# Reshaping a minibinder against a bacterial nucleotidyltransferase domain protein

Our starting design was a helical minibinder of 77 residues, with its third and fifth helices laid against a bacterial nucleotidyltransferase domain-containing protein. Every structure and binding outcome here came from computation, and none was measured.

The target sequence: MDKQQAINLVRRYADVIRGQFPVRKVVLFGSYAHDTAHEYSDIDVAVLVEHIEGDLLDLEATLFRLGRGVDYRIEPVLREEGHDPSGLTAEILRTGHVVYSAV

The starting binder: MEKEKMLAVAKVMKSLLKDGDEEKKKIFLEHFEEFAKEYPELVKRIFKAGELDYDSIRKNYRSAKRFVKILENHLLN

Modelled complex:
Amino acid sequence: MDKQQAINLVRRYADVIRGQFPVRKVVLFGSYAHDTAHEYSDIDVAVLVEHIEGDLLDLEATLFRLGRGVDYRIEPVLREEGHDPSGLTAEILRTGHVVYSAV
Amino acid sequence: MEKEKMLAVAKVMKSLLKDGDEEKKKIFLEHFEEFAKEYPELVKRIFKAGELDYDSIRKNYRSAKRFVKILENHLLN
């Protein structure tokens, strides 16, 4: 699977999750964003919301389940856009490919 | 602190999975088993979040990497 096919799958995923999460951005990152992906690579997806409302792991379980309906390789992480003490979200935005962004 | 300790272990486990090296995978499994004994409820929740179990982690690099990815993201929030 090439990078454009991964982008298309992530775009479909963004459409699915927008109905249930207040999504600010959906970002393809990891090996497909760095062009180092291989046959068994994950499709790493960051789902950025303004505020995380509830338990992070429960919300990620829901995001993972919704991803299985699109492609089994999708592995989401949930990030809060305005709270990034580790700098992980900033690095994802710097190196990743923004597939969806709310206005 | 407890979060800092867990993050240090997560980073060790992550580095051990980097190369696909079978000997490093065995060392990863030792760290993973110790982590699971110390934090069984967190591991259970991560398993739910990633549709993981002990067998899949032992047999499959994708599953082992997914465990560490979810753990690290949890600790970095």
């Amino acid at each position: 699977m090439d990078k454009q096919q991964a982008i298309n799958l992530v775009r479909r995923y963004a459409d699915v999750i927008r109905g249930q999460f207040p999504v600010r951005k959906v970002v393809l990152f990891g090996s497909y964003a760095h062009d180092t992906a291989h046959e068994y690579s994950d499709i790493d997806v960051a789902v950025l919301v303004e505020h995380i409302e509830g338990d992070l792991l429960d919300l990620e379980a829901t995001l993972f389940r919704l991803g299985r309906g699109v492609d089994y390789r999708i592995e989401p992480v949930l990030r809060e856009e305005g709270h990034d003490p580790s700098g992980l979200t900033a690095e994802i935005l710097r190196t990743g490919h923004v597939v969806y962004s709310a206005v | 602190m407890e979060k800092e300790k867990m993050l240090a272990v997560a980073k060790v486990m992550k580095s051990l999975l980097k190369d696909g090296d079978e000997e490093k995978k065995k060392i990863f499994l030792e760290h993973f088993e110790e982590f699971a004994k110390e934090y069984p409820e967190l591991v259970k929740r991560i398993f739910k979040a990633g549709e993981l179990d002990y067998d899949s982690i032992r047999k499959n690099y994708r599953s082992a990497k997914r465990f560490v990815k979810i753990l690290e993201n949890h600790l970095l929030n």

The binder's third helix rested on a target helix bearing L57 and A61. Its fifth helix presented R62, R66 and K69 to the target's acidic D42, D44 and E75, and its tail reached target L56. In each round, a script made substitutions in the best design so far, the incumbent.

## R62K and N77Q

Binder R62 had a salt bridge to target D42 and a hydrogen bond to the backbone of Y40, while binder N77 leaned on target L56. With lysine and glutamine in their places, computed binding fell sharply. No reliable pose emerged, and we could not apportion the blame.

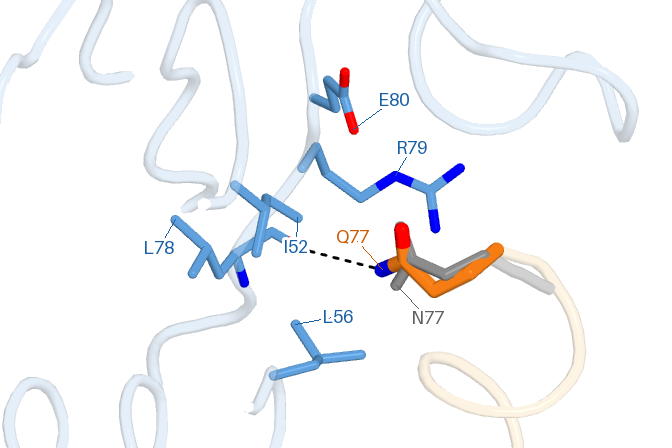
N77Q near target L56, L78 and R79, with the old side chain gray, the new one orange and target residues blue. Dashes in these pictures mark polar contacts in a single prediction; the text goes by what most predictions agree on, which may be fewer bonds.

## I46Y and E51D

Binder I46 rested on target L57, and binder E51 touched target F64 and paired with R68. This variant scored far below the incumbent and had no dependable pose. Tyrosine may have crowded L57, or the shorter aspartate may have fallen short of its partners.

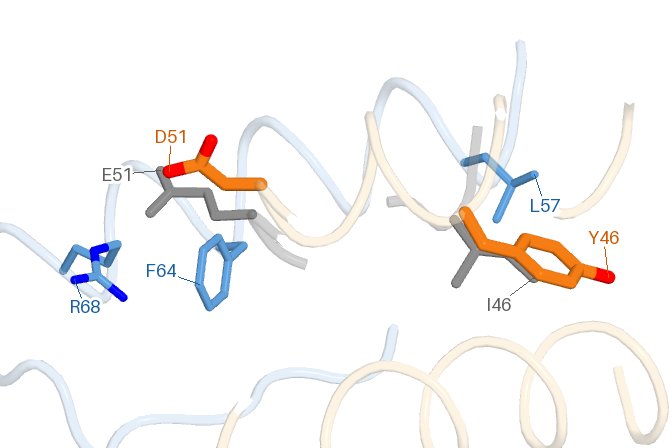
I46Y and E51D beside target L57, F64 and R68.

## R45Y

Binder R45 formed a salt bridge with target D55 and lay against L57. Tyrosine here made a much poorer predicted binder, with no trustworthy placement. Losing the positive charge opposite D55 was a plausible cause.

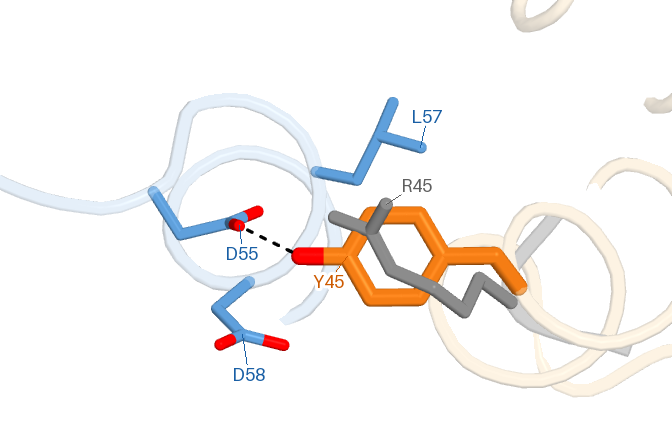
R45Y beside target D55, L57 and D58.

## N77Y

The binder's terminal N77, which touched target L56, became tyrosine. Computed binding went down, and the pose was uncertain. Perhaps the rigid ring was hard to accommodate there.

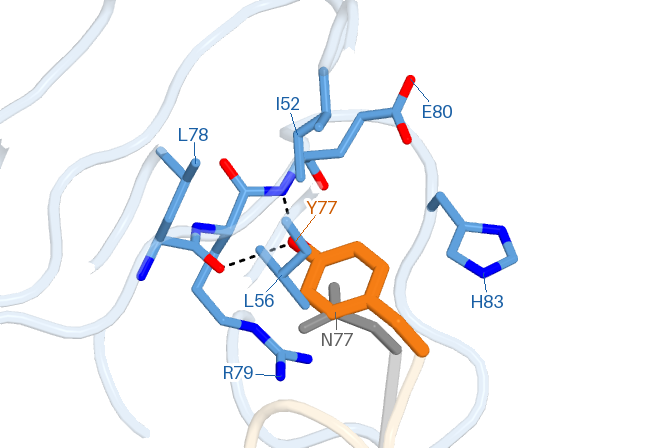
N77Y near target L56, L78 and H83.

## I70R and N77Q

Binder I70, on the fifth helix, only grazed target L57 and E60, and binder N77 still sat on L56. The pair scored above the starting design and became the incumbent.

R70 hydrogen-bonded to the backbone of target P76. Q77 kept the L56 contact, hydrogen-bonded to the backbone of target L78, and used its own backbone to bond with H83. These longer polar side chains probably reached partners their predecessors could not, although salt bridges from binder E51 to target R68 and binder K69 to target E75 disappeared. Neither substitution could take sole credit.

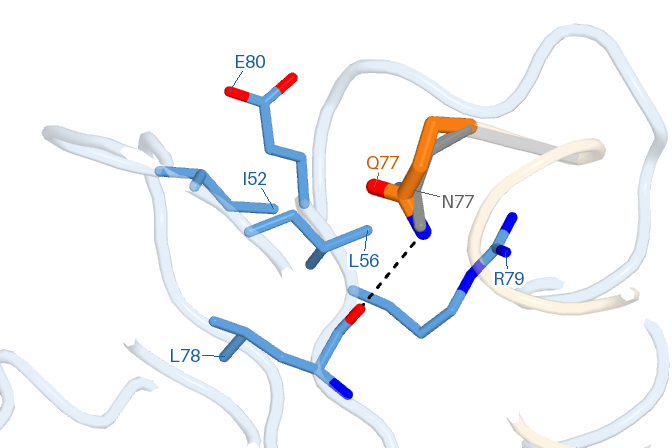
N77Q among target I52, L56, L78 and R79.

## N73I

Binder N73 hydrogen-bonded to target E60, R79 and the backbone of L78, and also touched V77. With isoleucine, computed binding dropped steeply.

I73 lay against target V77 and L88 but could form no side-chain hydrogen bonds, and the backbone of binder L76 lost its bond to target R79. New polar contacts from binder R70 and Q77 apparently could not replace the asparagine's network.

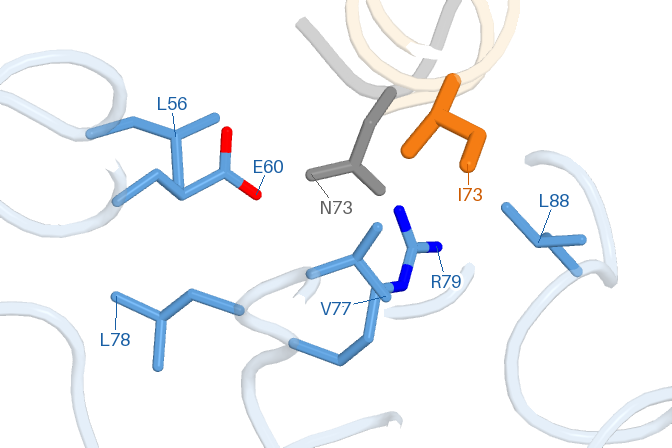
N73I among target E60, V77, R79 and L88.

## H74L

Next door, binder H74 by now only brushed target L56 and L57. Leucine made a far better predicted binder, and we carried it forward.

L74 settled against target L56. Because this substitution came alone, the credit was clear, and the likely reason was that a nonpolar side chain suited this leucine patch better than a polar ring.

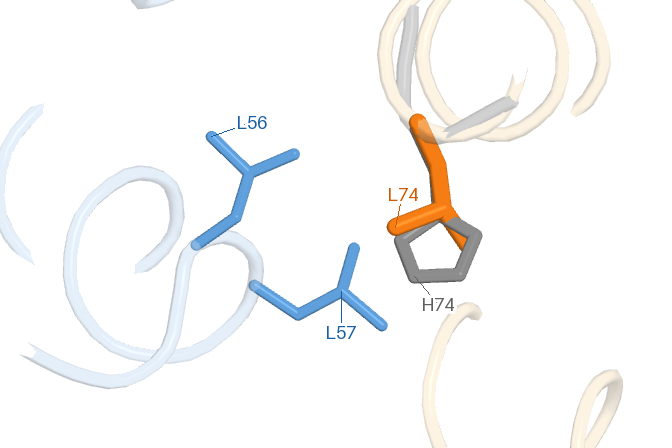
H74L beside target L56 and L57.

## R62K

In this incumbent, binder R62 held target D42 and the Y40 backbone while also lying against Y72 and R73. The lysine variant scored about level, so arginine stayed.

K62 kept the salt bridge and hydrogen bond but left Y72 and R73. Those polar contacts seemed sufficient here, though the same substitution had been part of a steep drop in the starting design.

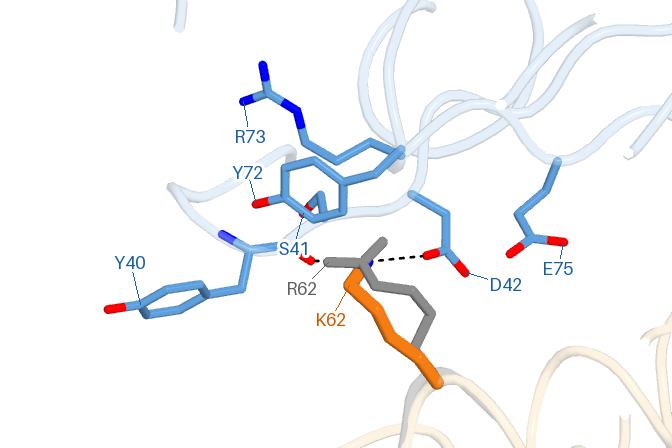
R62K near target Y40, D42, Y72 and R73.

## G50Q and R62K

Binder G50, on the third helix, scarcely met target F64, and binder R62 retained its contacts around D42 and Y40. Changing both sent computed binding far down.

Q50 merely skimmed target L57, E60 and A61, and K62 kept only D42. Binder R70 gained a salt bridge to target E60, but binder R66 lost target E75 and binder E51 left F64. Since lysine alone had been tolerated, glutamine or the combination may have unsettled the fit.

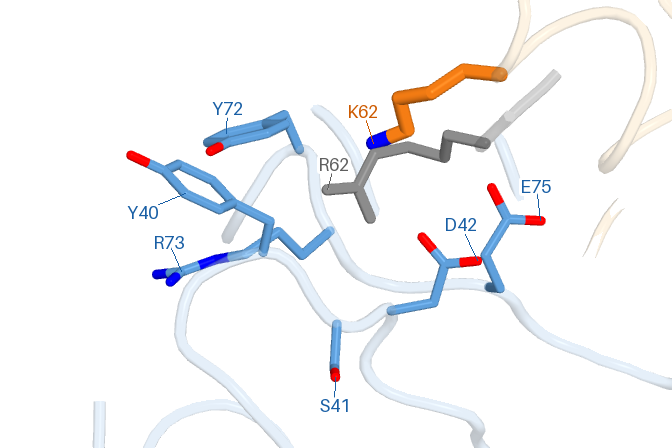
R62K near target Y40, D42 and E75.

## R62E and Q77M

Binder R62 paired with target D42, while binder Q77 touched target L56 and bonded through its backbone to H83. The variant was a much poorer predicted binder, without a credible pose. Glutamate facing D42 would be expected to repel it, but methionine's share remained unknown.

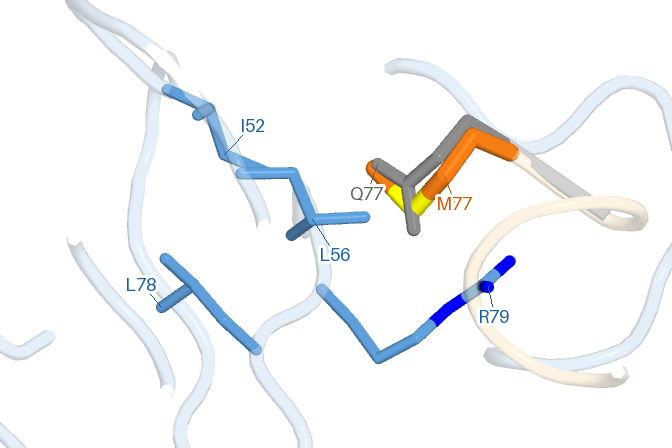
Q77M near target L56, L78 and R79.

## H31Y

Binder H31, on the second helix, had no consistent contact with the target. Its tyrosine replacement scored below the incumbent.

The binder adopted a different pose, with Y31 against target L56 and E60 and hydrogen-bonded to E60 and the L78 backbone. Binder L74 and N73 had used those same partners, so the new contacts may have displaced a better arrangement.

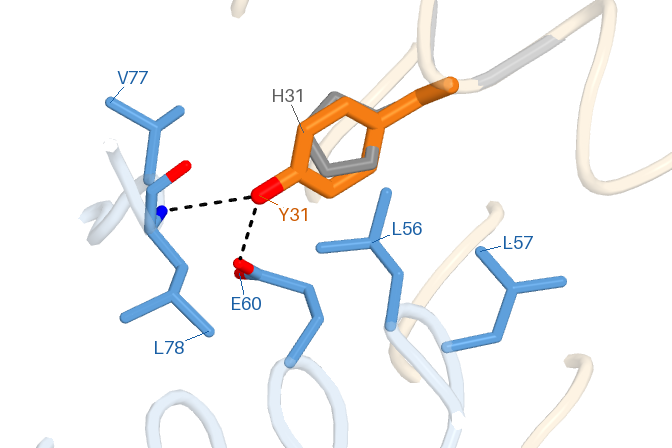
H31Y near target L56, E60 and L78, with the old binder laid onto the new pose.

## V9A, G20R, K44N and G50Q

Binder V9, loop residue G20 and K44 had no lasting target contacts, and G50 hardly touched target F64. Computed binding went up, giving us a new incumbent.

A9 and N44 stayed out of the interface. R20 lay on target Y40, and Q50 now hydrogen-bonded to the backbone of target L57. Binder R70 gained a salt bridge to target E75 as binder R66 lost its own, and binder E51 left target F64. The new contacts at either position might have helped, but no substitution was isolated. Glutamine at 50 evidently could belong to either a gain or a loss, depending on its company.

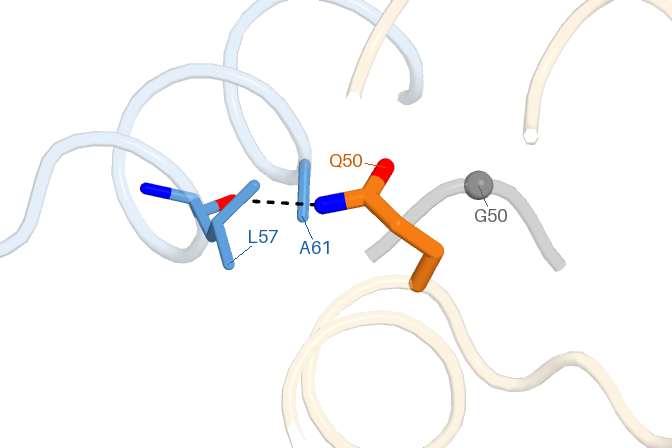
G50Q beside target L57 and A61.

## R20K, R66P, L74D and L76Y

Binder R20 touched target Y40, R66 lay on F64 and E75, and L74 covered L56. Binder L76 rested on target S86 and L88, with backbone bonds to R79 and S86. The variant scored far below the incumbent and could not be placed with confidence. Proline could have disrupted the fifth helix, and aspartate put charge against a leucine, but these effects could not be separated.

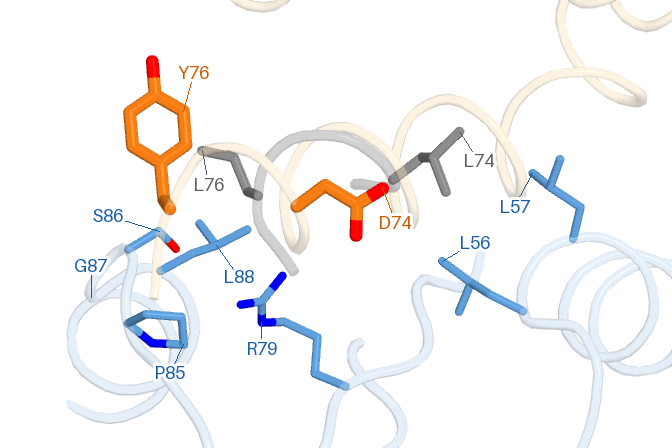
L74D and L76Y near target L56, S86 and L88, with the variant laid onto the earlier pose.

## R20Y, R66H, N73R and L76K

Binder R20, R66 and L76 held those same contacts, and N73 bonded to target E60, L78 and R79. Computed binding fell a long way, leaving no reliable pose. Possible causes included a bulky positive side chain beside target R79 and the loss of leucine against target L88.

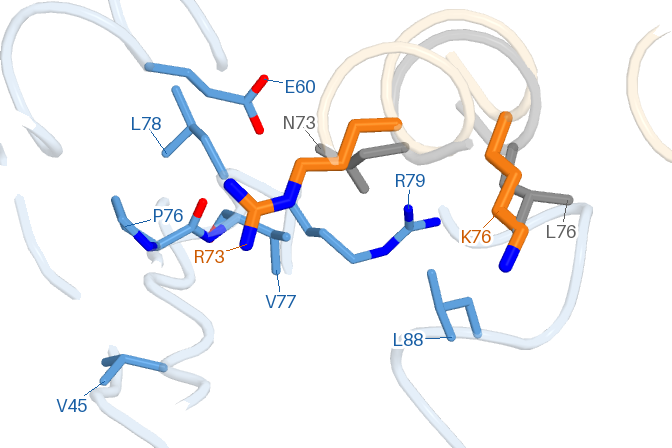
N73R and L76K near target E60, R79 and L88, with the variant laid onto the earlier pose.

## Q50M

Binder Q50 hydrogen-bonded to the backbone of target L57. Methionine gave a poorer predicted binder.

M50 nestled against target E60, A61 and F64, and several polar contacts appeared elsewhere, while binder R70 traded packing on target E60 for a salt bridge. The contacts did not fully explain the decline, though glutamine's lost hydrogen bond may have mattered.

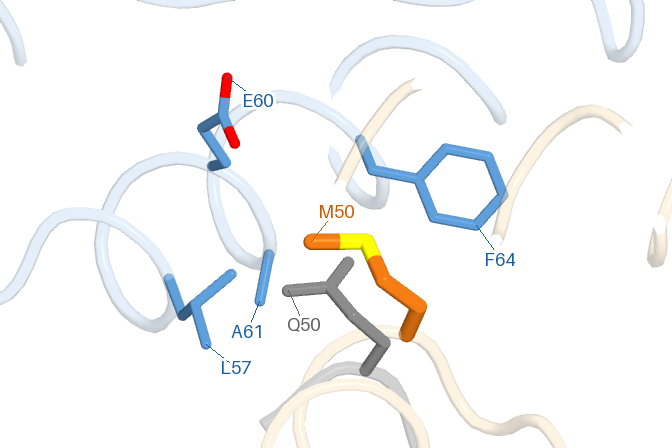
Q50M among target L57, E60, A61 and F64.

## R20G and R62K

Binder R20 and R62 both contacted target Y40, with R62 also reaching D42, Y72 and R73. This pair scored below the incumbent.

G20 made no stable contact, and K62 retained only the D42 salt bridge. Giving up Y40 from both positions probably contributed.

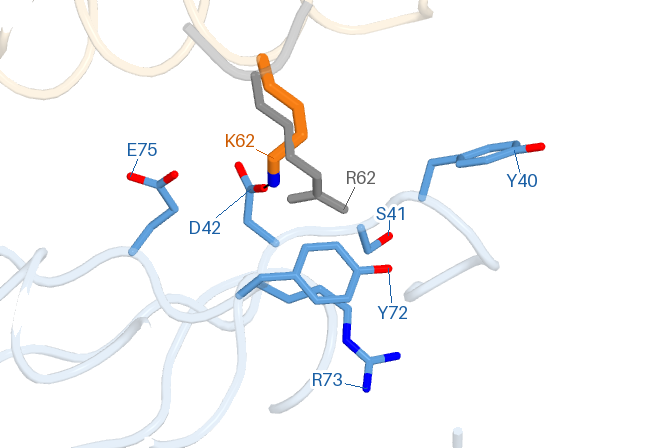
R62K near target Y40, D42, Y72 and R73.

## What the predictions favored

The best design carried V9A, G20R, K44N, G50Q, I70R, H74L and N77Q. It was a far better predicted binder than the start, with a confidently modelled interface.

Its sequence: MEKEKMLAAAKVMKSLLKDRDEEKKKIFLEHFEEFAKEYPELVNRIFKAQELDYDSIRKNYRSAKRFVKRLENLLLQ

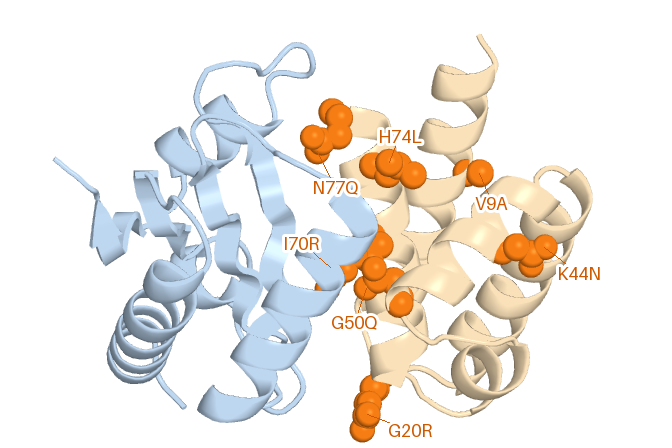
The final complex, with the target pale blue, the binder pale orange and the changed side chains as orange spheres.

The predictions favored nonpolar cover for target L56 and L57, most clearly through leucine at binder position 74. Binder I46 and A49 also covered L57, and L76 met target L88, though these were never tested singly.

Around that patch, they favored positive side chains facing acids: binder R45 at target D55, R62, K65 and K69 around D42, and R70 at E75. Arginine looked the safer choice at 62, since lysine at best matched it. Hydrogen bonders were preferred at binder positions 73 and 50, asparagine over isoleucine and glutamine over methionine. Binder Q77 and R20 accompanied gains without being tested alone.

The predictions argued against tyrosine at binder positions 31, 45 and 77, and against trading hydrogen bonds for packing at 50 or 73. Less directly, they discouraged acids at 62 or 74 and proline within the fifth helix.